Client: The target is a thioesterase: MNLIFRTILHRILSTRRSALGIRDVGSMSFRVLPTDIDVLRHMNNGVYFSLMDIGRMDLLIRAGGWQKLSAKGYYPVMANETISFRKSLDLWKKYDLETRVVGYDEKAVFVEQRFVVDGQIYAQAMTRARFLKRTGGTVSVAELLETIGWDSPAPVMPDWVQEWADHVALPVSRAEAPSTWE
The starting nanobody, numbered sequentially along its chain, is: QVQLVESGGGLVQAGGSLRLSCAASRRTVFFVSMAWFRQAPGKEREFVAKINLLEDKTTYGDSVKGRFTISRDKGKNTVYLQMDSLKPEDTAVYYCAASTRYLKDEGEFKADYWGQGTQVTVSS

Modelled complex:
Amino acid sequence: MNLIFRTILHRILSTRRSALGIRDVGSMSFRVLPTDIDVLRHMNNGVYFSLMDIGRMDLLIRAGGWQKLSAKGYYPVMANETISFRKSLDLWKKYDLETRVVGYDEKAVFVEQRFVVDGQIYAQAMTRARFLKRTGGTVSVAELLETIGWDSPAPVMPDWVQEWADHVALPVSRAEAPSTWE
Amino acid sequence: QVQLVESGGGLVQAGGSLRLSCAASRRTVFFVSMAWFRQAPGKEREFVAKINLLEDKTTYGDSVKGRFTISRDKGKNTVYLQMDSLKPEDTAVYYCAASTRYLKDEGEFKADYWGQGTQVTVSS
């Protein structure tokens, strides 16, 4: 409930923040709220993912891409996410959420995000994102690049990113993926 | 550093076939387009074939259209050139090239990476 309200609020605020390029590192400042913590008095793991959504949308809005994508009925979906936790974010802790598009392949865009306190990484994540069309089907990366006006070379990504994407891939939606245990 | 490595070159009789491969040494960058060029002794480098890996769109030079087919491995920075109905005029060093830029103009290819080349010799 609270994260839904914060999501809507930050999407509105992002339209008023300074412009960014799609290759820039976006940054948002937050404070750990009582509604963000669990019984262990640390930020709940699920809340990290919700904040990451807000950070990705902030970058996309400020880079001018969201208006162009939404006008075509394109919307983002997450194919894969991984997060590593180094230090807990305690109640009232101030942190920055950093967001950067680190590359793409033929199917998806890769986004790195970091939860940072005083210049130190407390958590770090990689997201593999795709876009769908409200009319059905997937947005090709070529369509995505044209829509947002990407005119830069493809970025160099860390070696592990492609390996990770390969290892965690699930069958395409039209293939069978029975839930069996071995 | 990423390098392109060609393979599959060799000697073949006229009318024969060869399949060239080109693979990136590392996967740290996605190549938007990959292409084959060739250079015969005493001639300038000639465009052979190009594939846009985002759209699976292929383009061929006039001298090879209908005889050569460019293809790729999905999800990899690897391309192939199937060369059929080879002629002595096809004798050249074949170079693989790759671009990291999305360019809308089909006739434009600006290589960011080049391979070392592989020799193809077509005997009469």
């Amino acid at each position: 409930m609270n994260l839904i309200f914060r999501t809507i609020l930050h999407r509105i605020l992002s339209t008023r923040r300074s412009a960014l390029g799609i290759r820039d590192v976006g940054s948002m400042s937050f404070r750990v709220l009582p509604t963000d913590i669990d019984v262990l008095r640390h930020m709940n793991n699920g809340v990290y993912f919700s904040l990451m959504d807000i950070g990705r949308m902030d970058l996309l809005i400020r880079a001018g891409g969201w208006q162009k994508l939404s006008a075509k009925g394109y919307y983002p979906v997450m194919a894969n996410e991984t997060i590593s936790f180094r230090k807990s974010l305690d109640l009232w802790k101030k942190y920055d959420l950093e967001t950067r598009v680190v590359g793409y392949d033929e199917k998806a865009v890769f986004v790195e995000q970091r939860f940072v306190v005083d210049g130190q990484i407390y958590a770090q994540a990689m997201t593999r994102a795709r876009f769908l069309k409200r009319t059905g089907g997937t947005v090709s990366v070529a369509e995505l690049l044209e829509t947002i006006g990407w005119d830069s070379p493809a970025p160099v990504m860390p070696d592990w990113v492609q390996e990770w994407a390969d290892h965690v891939a699930l069958p395409v939606s039209r293939a069978e993926a029975p839930s069996t245990w071995e | 550093q990423v390098q392109l490595v060609e393979s599959g070159g060799g000697l073949v009789q006229a009318g024969g076939s060869l399949r060239l491969s080109c693979a990136a040494s590392r996967r740290t960058v996605f190549f938007v387009s990959m292409a084959w060029f060739r250079q015969a002794p005493g001639k300038e480098r000639e465009f052979v074939a190009k594939i846009n890996l985002l759209e699976d769109k292929t383009t061929y030079g006039d001298s090879v259209k209908g005889r050569f087919t460019i293809s790729r491995d999905k999800g990899k920075n690897t391309v192939y050139l199937q060369m059929d109905s080879l002629k002595p005029e096809d004798t050249a060093v074949y170079y693989c090239a790759a671009s990291t830029r999305y360019l809308k103009d089909e006739g434009e290819f600006k290589a960011d990476y080049w391979g070392q080349g592989t020799q193809v010799t077509v005997s009469s």

Consultant: Every structure and every effect on binding here comes from computation, not experiment.

Client: The binder's Arg26, in CDR1, forms a salt bridge with target Asp159. Where does R26Y stand relative to the starting design?

Consultant: Behind it in predicted binding. The mutant has no reliable pose, but tyrosine lacks the positive charge that Asp159 probably favors.

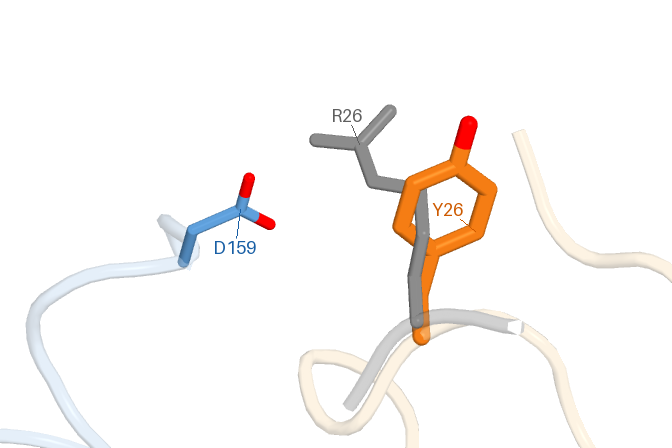
R26Y beside target Asp159, with the old side chain gray, the new one orange and target residues blue. Throughout, dashed lines are the polar contacts of just the one model drawn; the description keeps to bonds found in a majority of the models.

Client: Tyr102 in CDR3 rests against target Ala142, Leu145 and Glu146. Does Y102S hold on more tightly?

Consultant: Seemingly not; its modelled grip loosens. Serine's placement is uncertain, but it is probably too small to cover the helix surface that the ring covers.

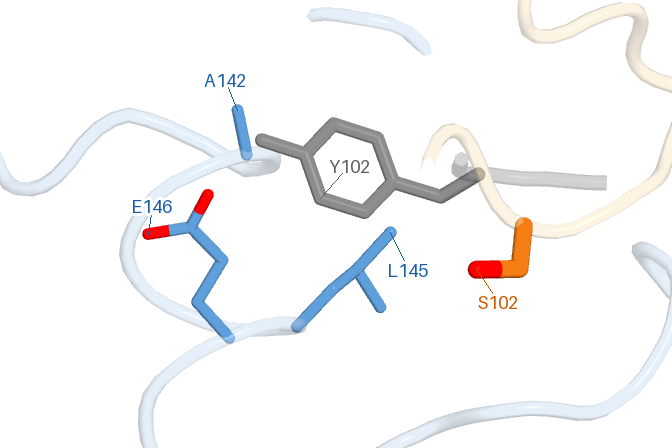
Y102S laid onto the earlier pose, with target Ala142, Leu145 and Glu146.

Client: Val29 in CDR1 only grazes target Ala154 and Pro155. Say what V29Y does to the interaction.

Consultant: It is predicted to loosen it. The new contacts are unclear; a bulky ring may not fit where valine does.

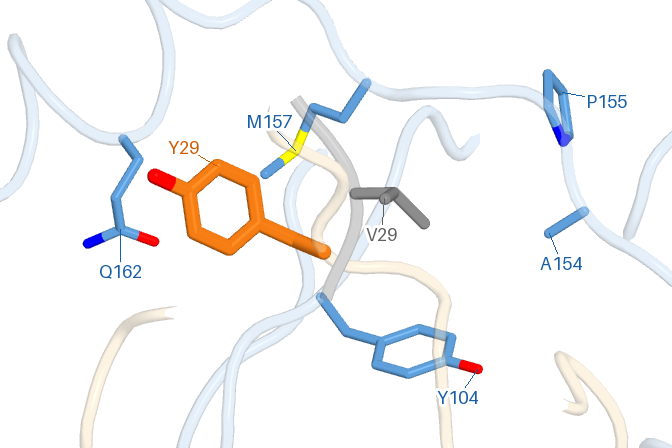
V29Y near target Tyr104, Ala154, Pro155, Met157 and Gln162.

Client: Phe30 in CDR1 lies against target Tyr104, Asp105 and Glu106. Should I prioritize F30Y?

Consultant: No, predicted binding falls. No dependable pose emerges, but the added hydroxyl may crowd the site or be buried without a partner.

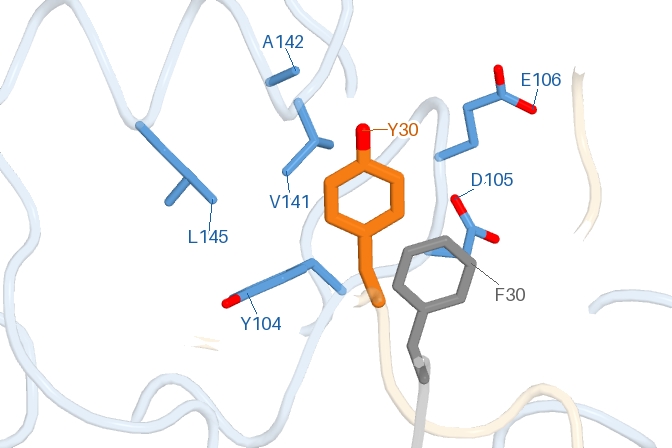
F30Y among target Tyr104, Asp105, Glu106, Val141, Ala142 and Leu145.

Client: Thr28 in CDR1 shares a backbone hydrogen bond with target Met157 and touches Asp159. Where does T28L stand?

Consultant: Behind the incumbent, still the starting design, in the predictions. Its geometry is unresolved, though a small polar side chain may suit this close backbone pairing better than leucine.

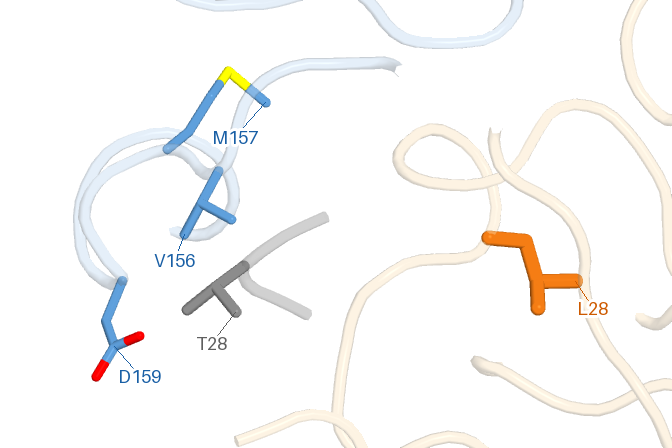
T28L laid onto the earlier pose, with target Val156, Met157 and Asp159.

Client: F30P replaces the binder's ring against target Tyr104, Asp105 and Glu106. Does this mutant grip harder?

Consultant: Seemingly not; the computed grip weakens, with no trustworthy pose. Since tyrosine also loses, the site appears to prefer a plain, nonpolar aromatic ring.

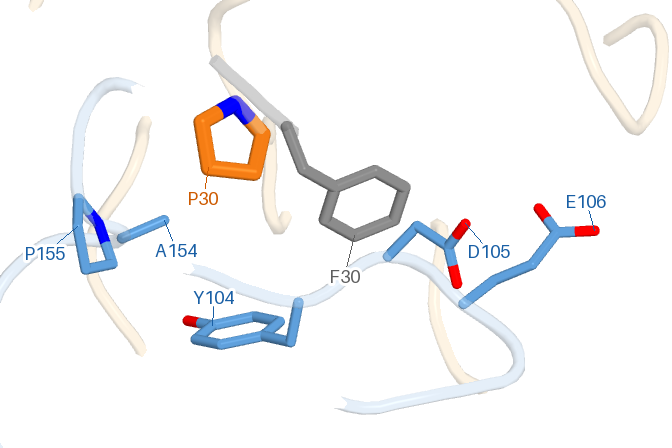
F30P laid onto the earlier pose, with target Tyr104, Asp105 and Glu106.

Client: In CDR2, Leu53 brushes target Glu106, and Leu54 contacts Glu106, Val141 and Ala142. CDR3's Thr100 touches target Pro153 and pairs backbones with Ala154. What do L53Y, L54Y and T100D do together?

Consultant: They loosen the modelled interaction and leave the pose uncertain. Two rings could crowd CDR2, or aspartate could suit its nonpolar neighbors poorly, but no single mutation can be blamed.

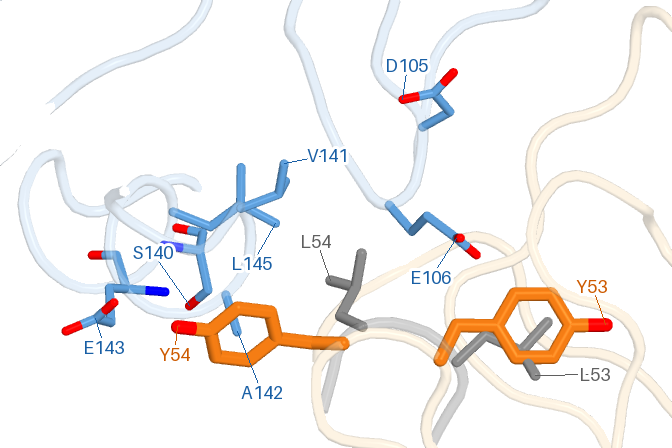
L53Y and L54Y laid onto the earlier pose, near target Glu106, Val141 and Ala142.

Client: Lys104 in CDR3 leans on target Glu146. Is K104L worth prioritizing?

Consultant: No, binding is expected to fall. Leucine cannot be placed reliably; losing a positive charge near the glutamate may be the cost.

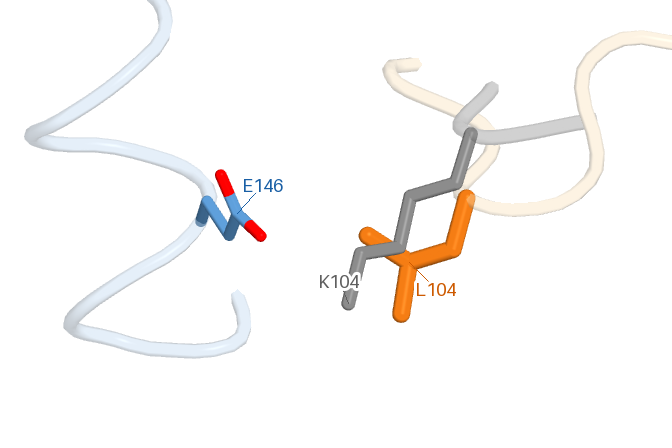
K104L beside target Glu146.

Client: L54P changes only the CDR2 leucine touching target Glu106, Val141 and Ala142. Where does it stand against the incumbent?

Consultant: Ahead in predicted binding, so it becomes the incumbent. Pro54 sits on target Ala142, Glu143 and Glu146. The binder's Val2 gains contact with target Val156, and its Leu53 with Ala142, while its Glu55 and Lys104 lose their packing. Its Thr100 still bonds to target Ala154's backbone, though no longer through its own. Proline may stiffen CDR2 and reseat it along the helix.

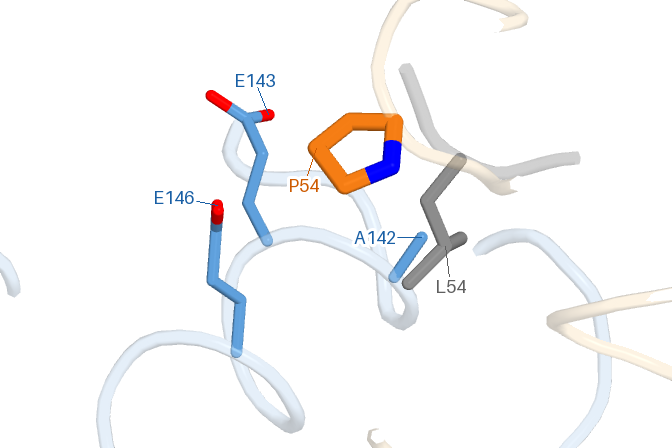
L54P with the old binder laid onto the new pose, beside target Ala142, Glu143 and Glu146.

Client: The binder's Pro54 now has those helix contacts, its Thr28 meets target Met157 and Asp159, and its Arg101, in CDR3, spans target Trp150 through Pro153. Does combining T28I, P54V and R101P tighten the hold?

Consultant: Seemingly not; the predicted grip loosens greatly, and no clear pose remains. Removing the helpful proline and again making position 28 nonpolar could both contribute, but the three effects are inseparable.

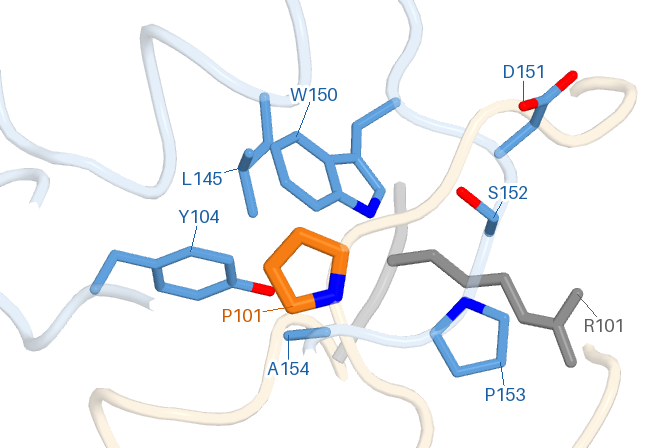
R101P laid onto the earlier pose, with target Trp150, Asp151, Ser152 and Pro153.

Client: Say what R26K does, given the binder arginine's salt bridge to target Asp159.

Consultant: Nothing notable; the modelled interaction holds, and the incumbent keeps arginine. Lysine preserves the bridge, although binder Val2 loses contact with target Val156. The charge seems to be what counts.

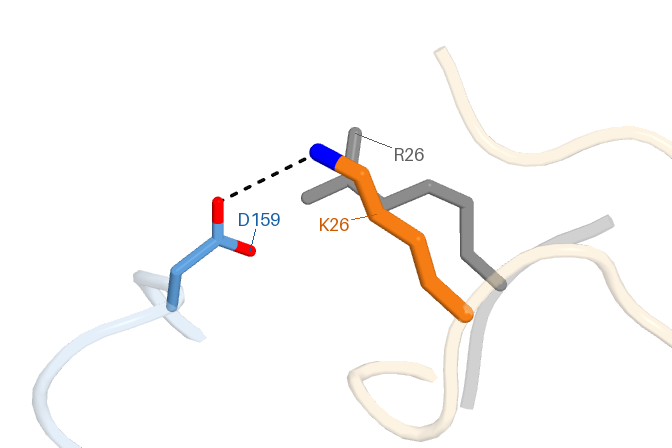
R26K beside target Asp159.

Client: Asp112 in CDR3 touches target Pro153. Should I prioritize D112L?

Consultant: No, predicted binding falls sharply. The mutant has no settled pose, and the old contact does not explain so large a loss. Aspartate might support CDR3's shape.

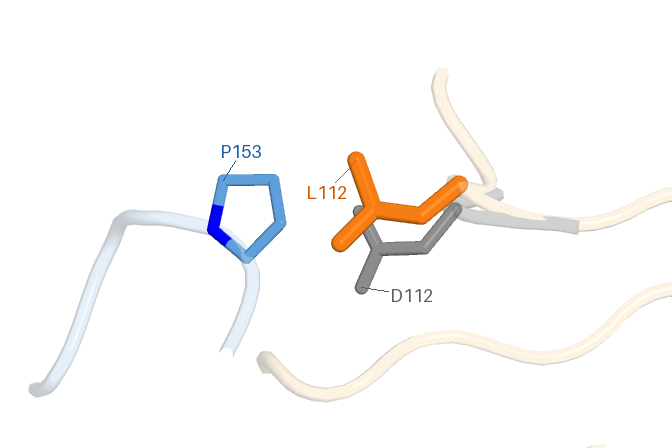
D112L laid onto the earlier pose, beside target Pro153.

Client: The binder's Leu53 contacts target Ala142, its Arg101 the stretch from Trp150 to Pro153, and its 112 aspartate Pro153. Where does a mutant with L53M, R101S and D112F stand?

Consultant: Far behind the incumbent, as computed, with its contacts undetermined. Replacing Asp112 is a plausible cause, given D112L, but it is not isolated here.

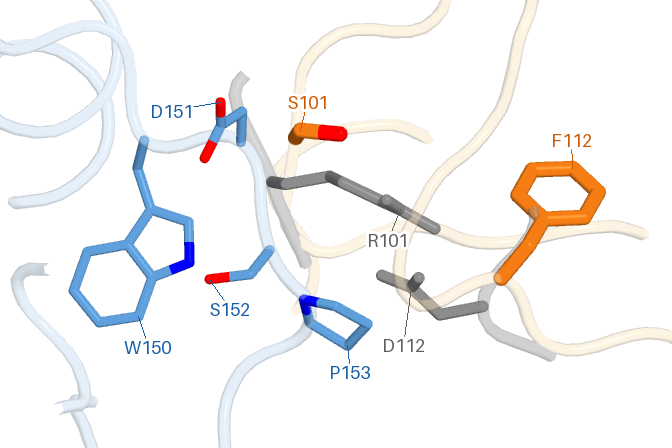
R101S and D112F laid onto the earlier pose, with target Trp150 through Pro153.

Client: R26M puts methionine where the binder bridges to target Asp159. Does it hold on more tightly?

Consultant: Seemingly not; the expected grip slackens. The pose is doubtful, but the pattern suggests a need for positive charge: lysine substitutes, whereas neutral methionine and tyrosine do not.

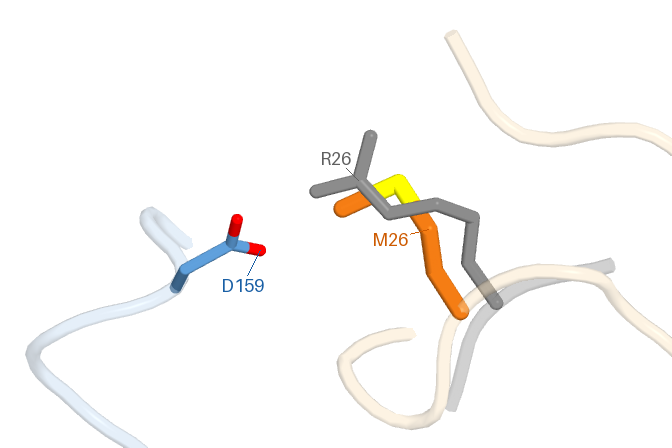
R26M beside target Asp159.

Client: CDR1's Val32 now touches target Leu145. In CDR3, Arg101 lies along target Trp150 through Pro153, and Leu103 has no steady target contact. What do V32P, R101S and L103I do?

Consultant: They tighten the predicted interaction, and all three join the incumbent. Pro32 meets target Trp150, Ser101 only skims Pro153, and Ile103 still has no steady partner. The binder's Phe30 gains target Ala142, Leu145 and Ala154. Meanwhile, its Val2 loses target Val156, its Tyr102 loses Glu146, and its Thr100 returns to backbone pairing with Ala154. Better nonpolar packing by CDR1 may explain the gain, though no mutation earns the credit alone.

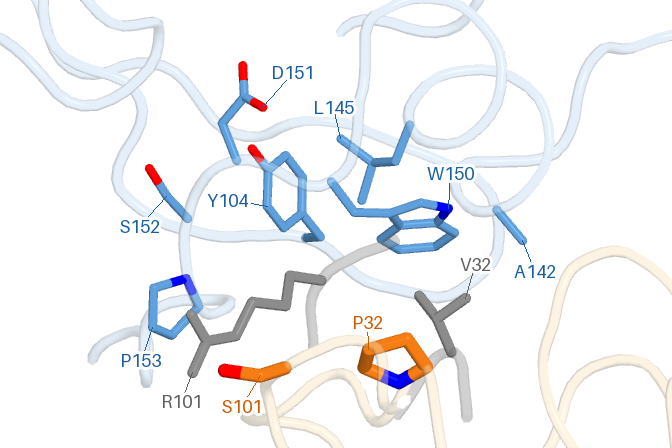
V32P and R101S near target Ala142, Leu145, Trp150 and Pro153.

Client: Besides that backbone bond, the binder's Thr100 rests on target Pro153 and Ala154. Should I prioritize T100L?

Consultant: Yes, predicted binding rises, making this the incumbent. Leu100 keeps the backbone bond and nestles against target Ala154 and Val156, while binder Pro54 loses target Glu143. Leucine's longer, nonpolar side chain probably suits this hydrophobic loop.

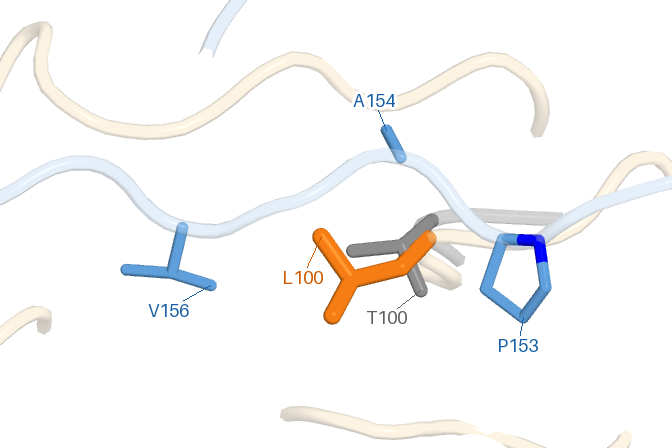
T100L with target Pro153, Ala154 and Val156.

Client: The binder's Tyr102 now lies against target Trp150. Where does Y102W stand?

Consultant: Far behind the incumbent in modelled binding, without a credible pose. Tryptophan may be too bulky; with serine also losing earlier, tyrosine's size seems to fit.

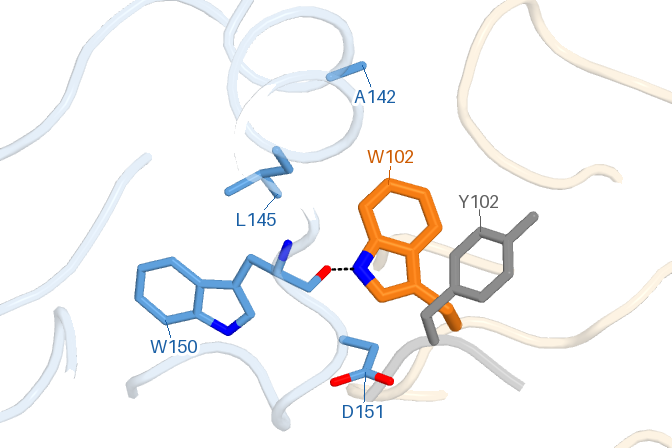
Y102W near target Ala142, Leu145, Trp150 and Asp151.

Client: Which design is best overall?

Consultant: The one carrying V32P, L54P, T100L, R101S and L103I. It is predicted to bind far better than the start, with moderate confidence in its interface: QVQLVESGGGLVQAGGSLRLSCAASRRTVFFPSMAWFRQAPGKEREFVAKINLPEDKTTYGDSVKGRFTISRDKGKNTVYLQMDSLKPEDTAVYYCAASLSYIKDEGEFKADYWGQGTQVTVSS

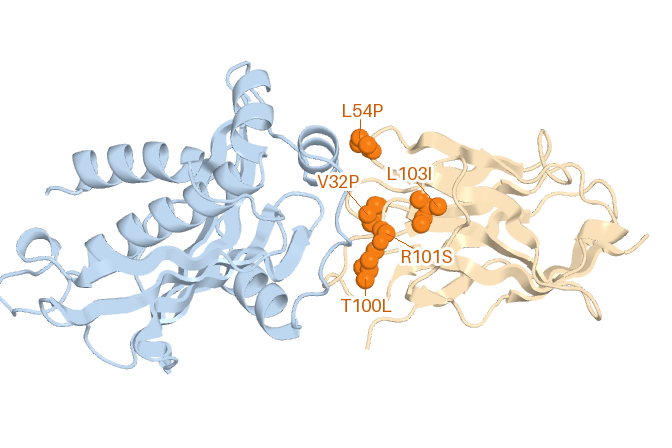
The final complex, with the target pale blue, the binder pale orange and the changed side chains as orange spheres.

Client: What does this target want from a binder?

Consultant: The predictions favor a positive charge at binder position 26, facing target Asp159. The binder's Arg27, never varied, likewise bridges to target Asp166. Backbone hydrogen bonds join the binder's small, polar Thr28 to target Met157, and its nonpolar Leu100 to target Ala154.

For packing, they favor the binder's Phe30 against target Tyr104, Val141 and Leu145, its compact Val29 against Val156, its Tyr102 against Trp150, and its Pro54 on the helix at Ala142 and Glu146. The binder's Pro32 also meets Trp150, but is supported only together with Ser101 and Ile103.

On the binder, they argue against neutralizing position 26, enlarging 28 or 29, swapping the rings at 30 or 102, and putting hydrophobic residues in place of Lys104 or Asp112.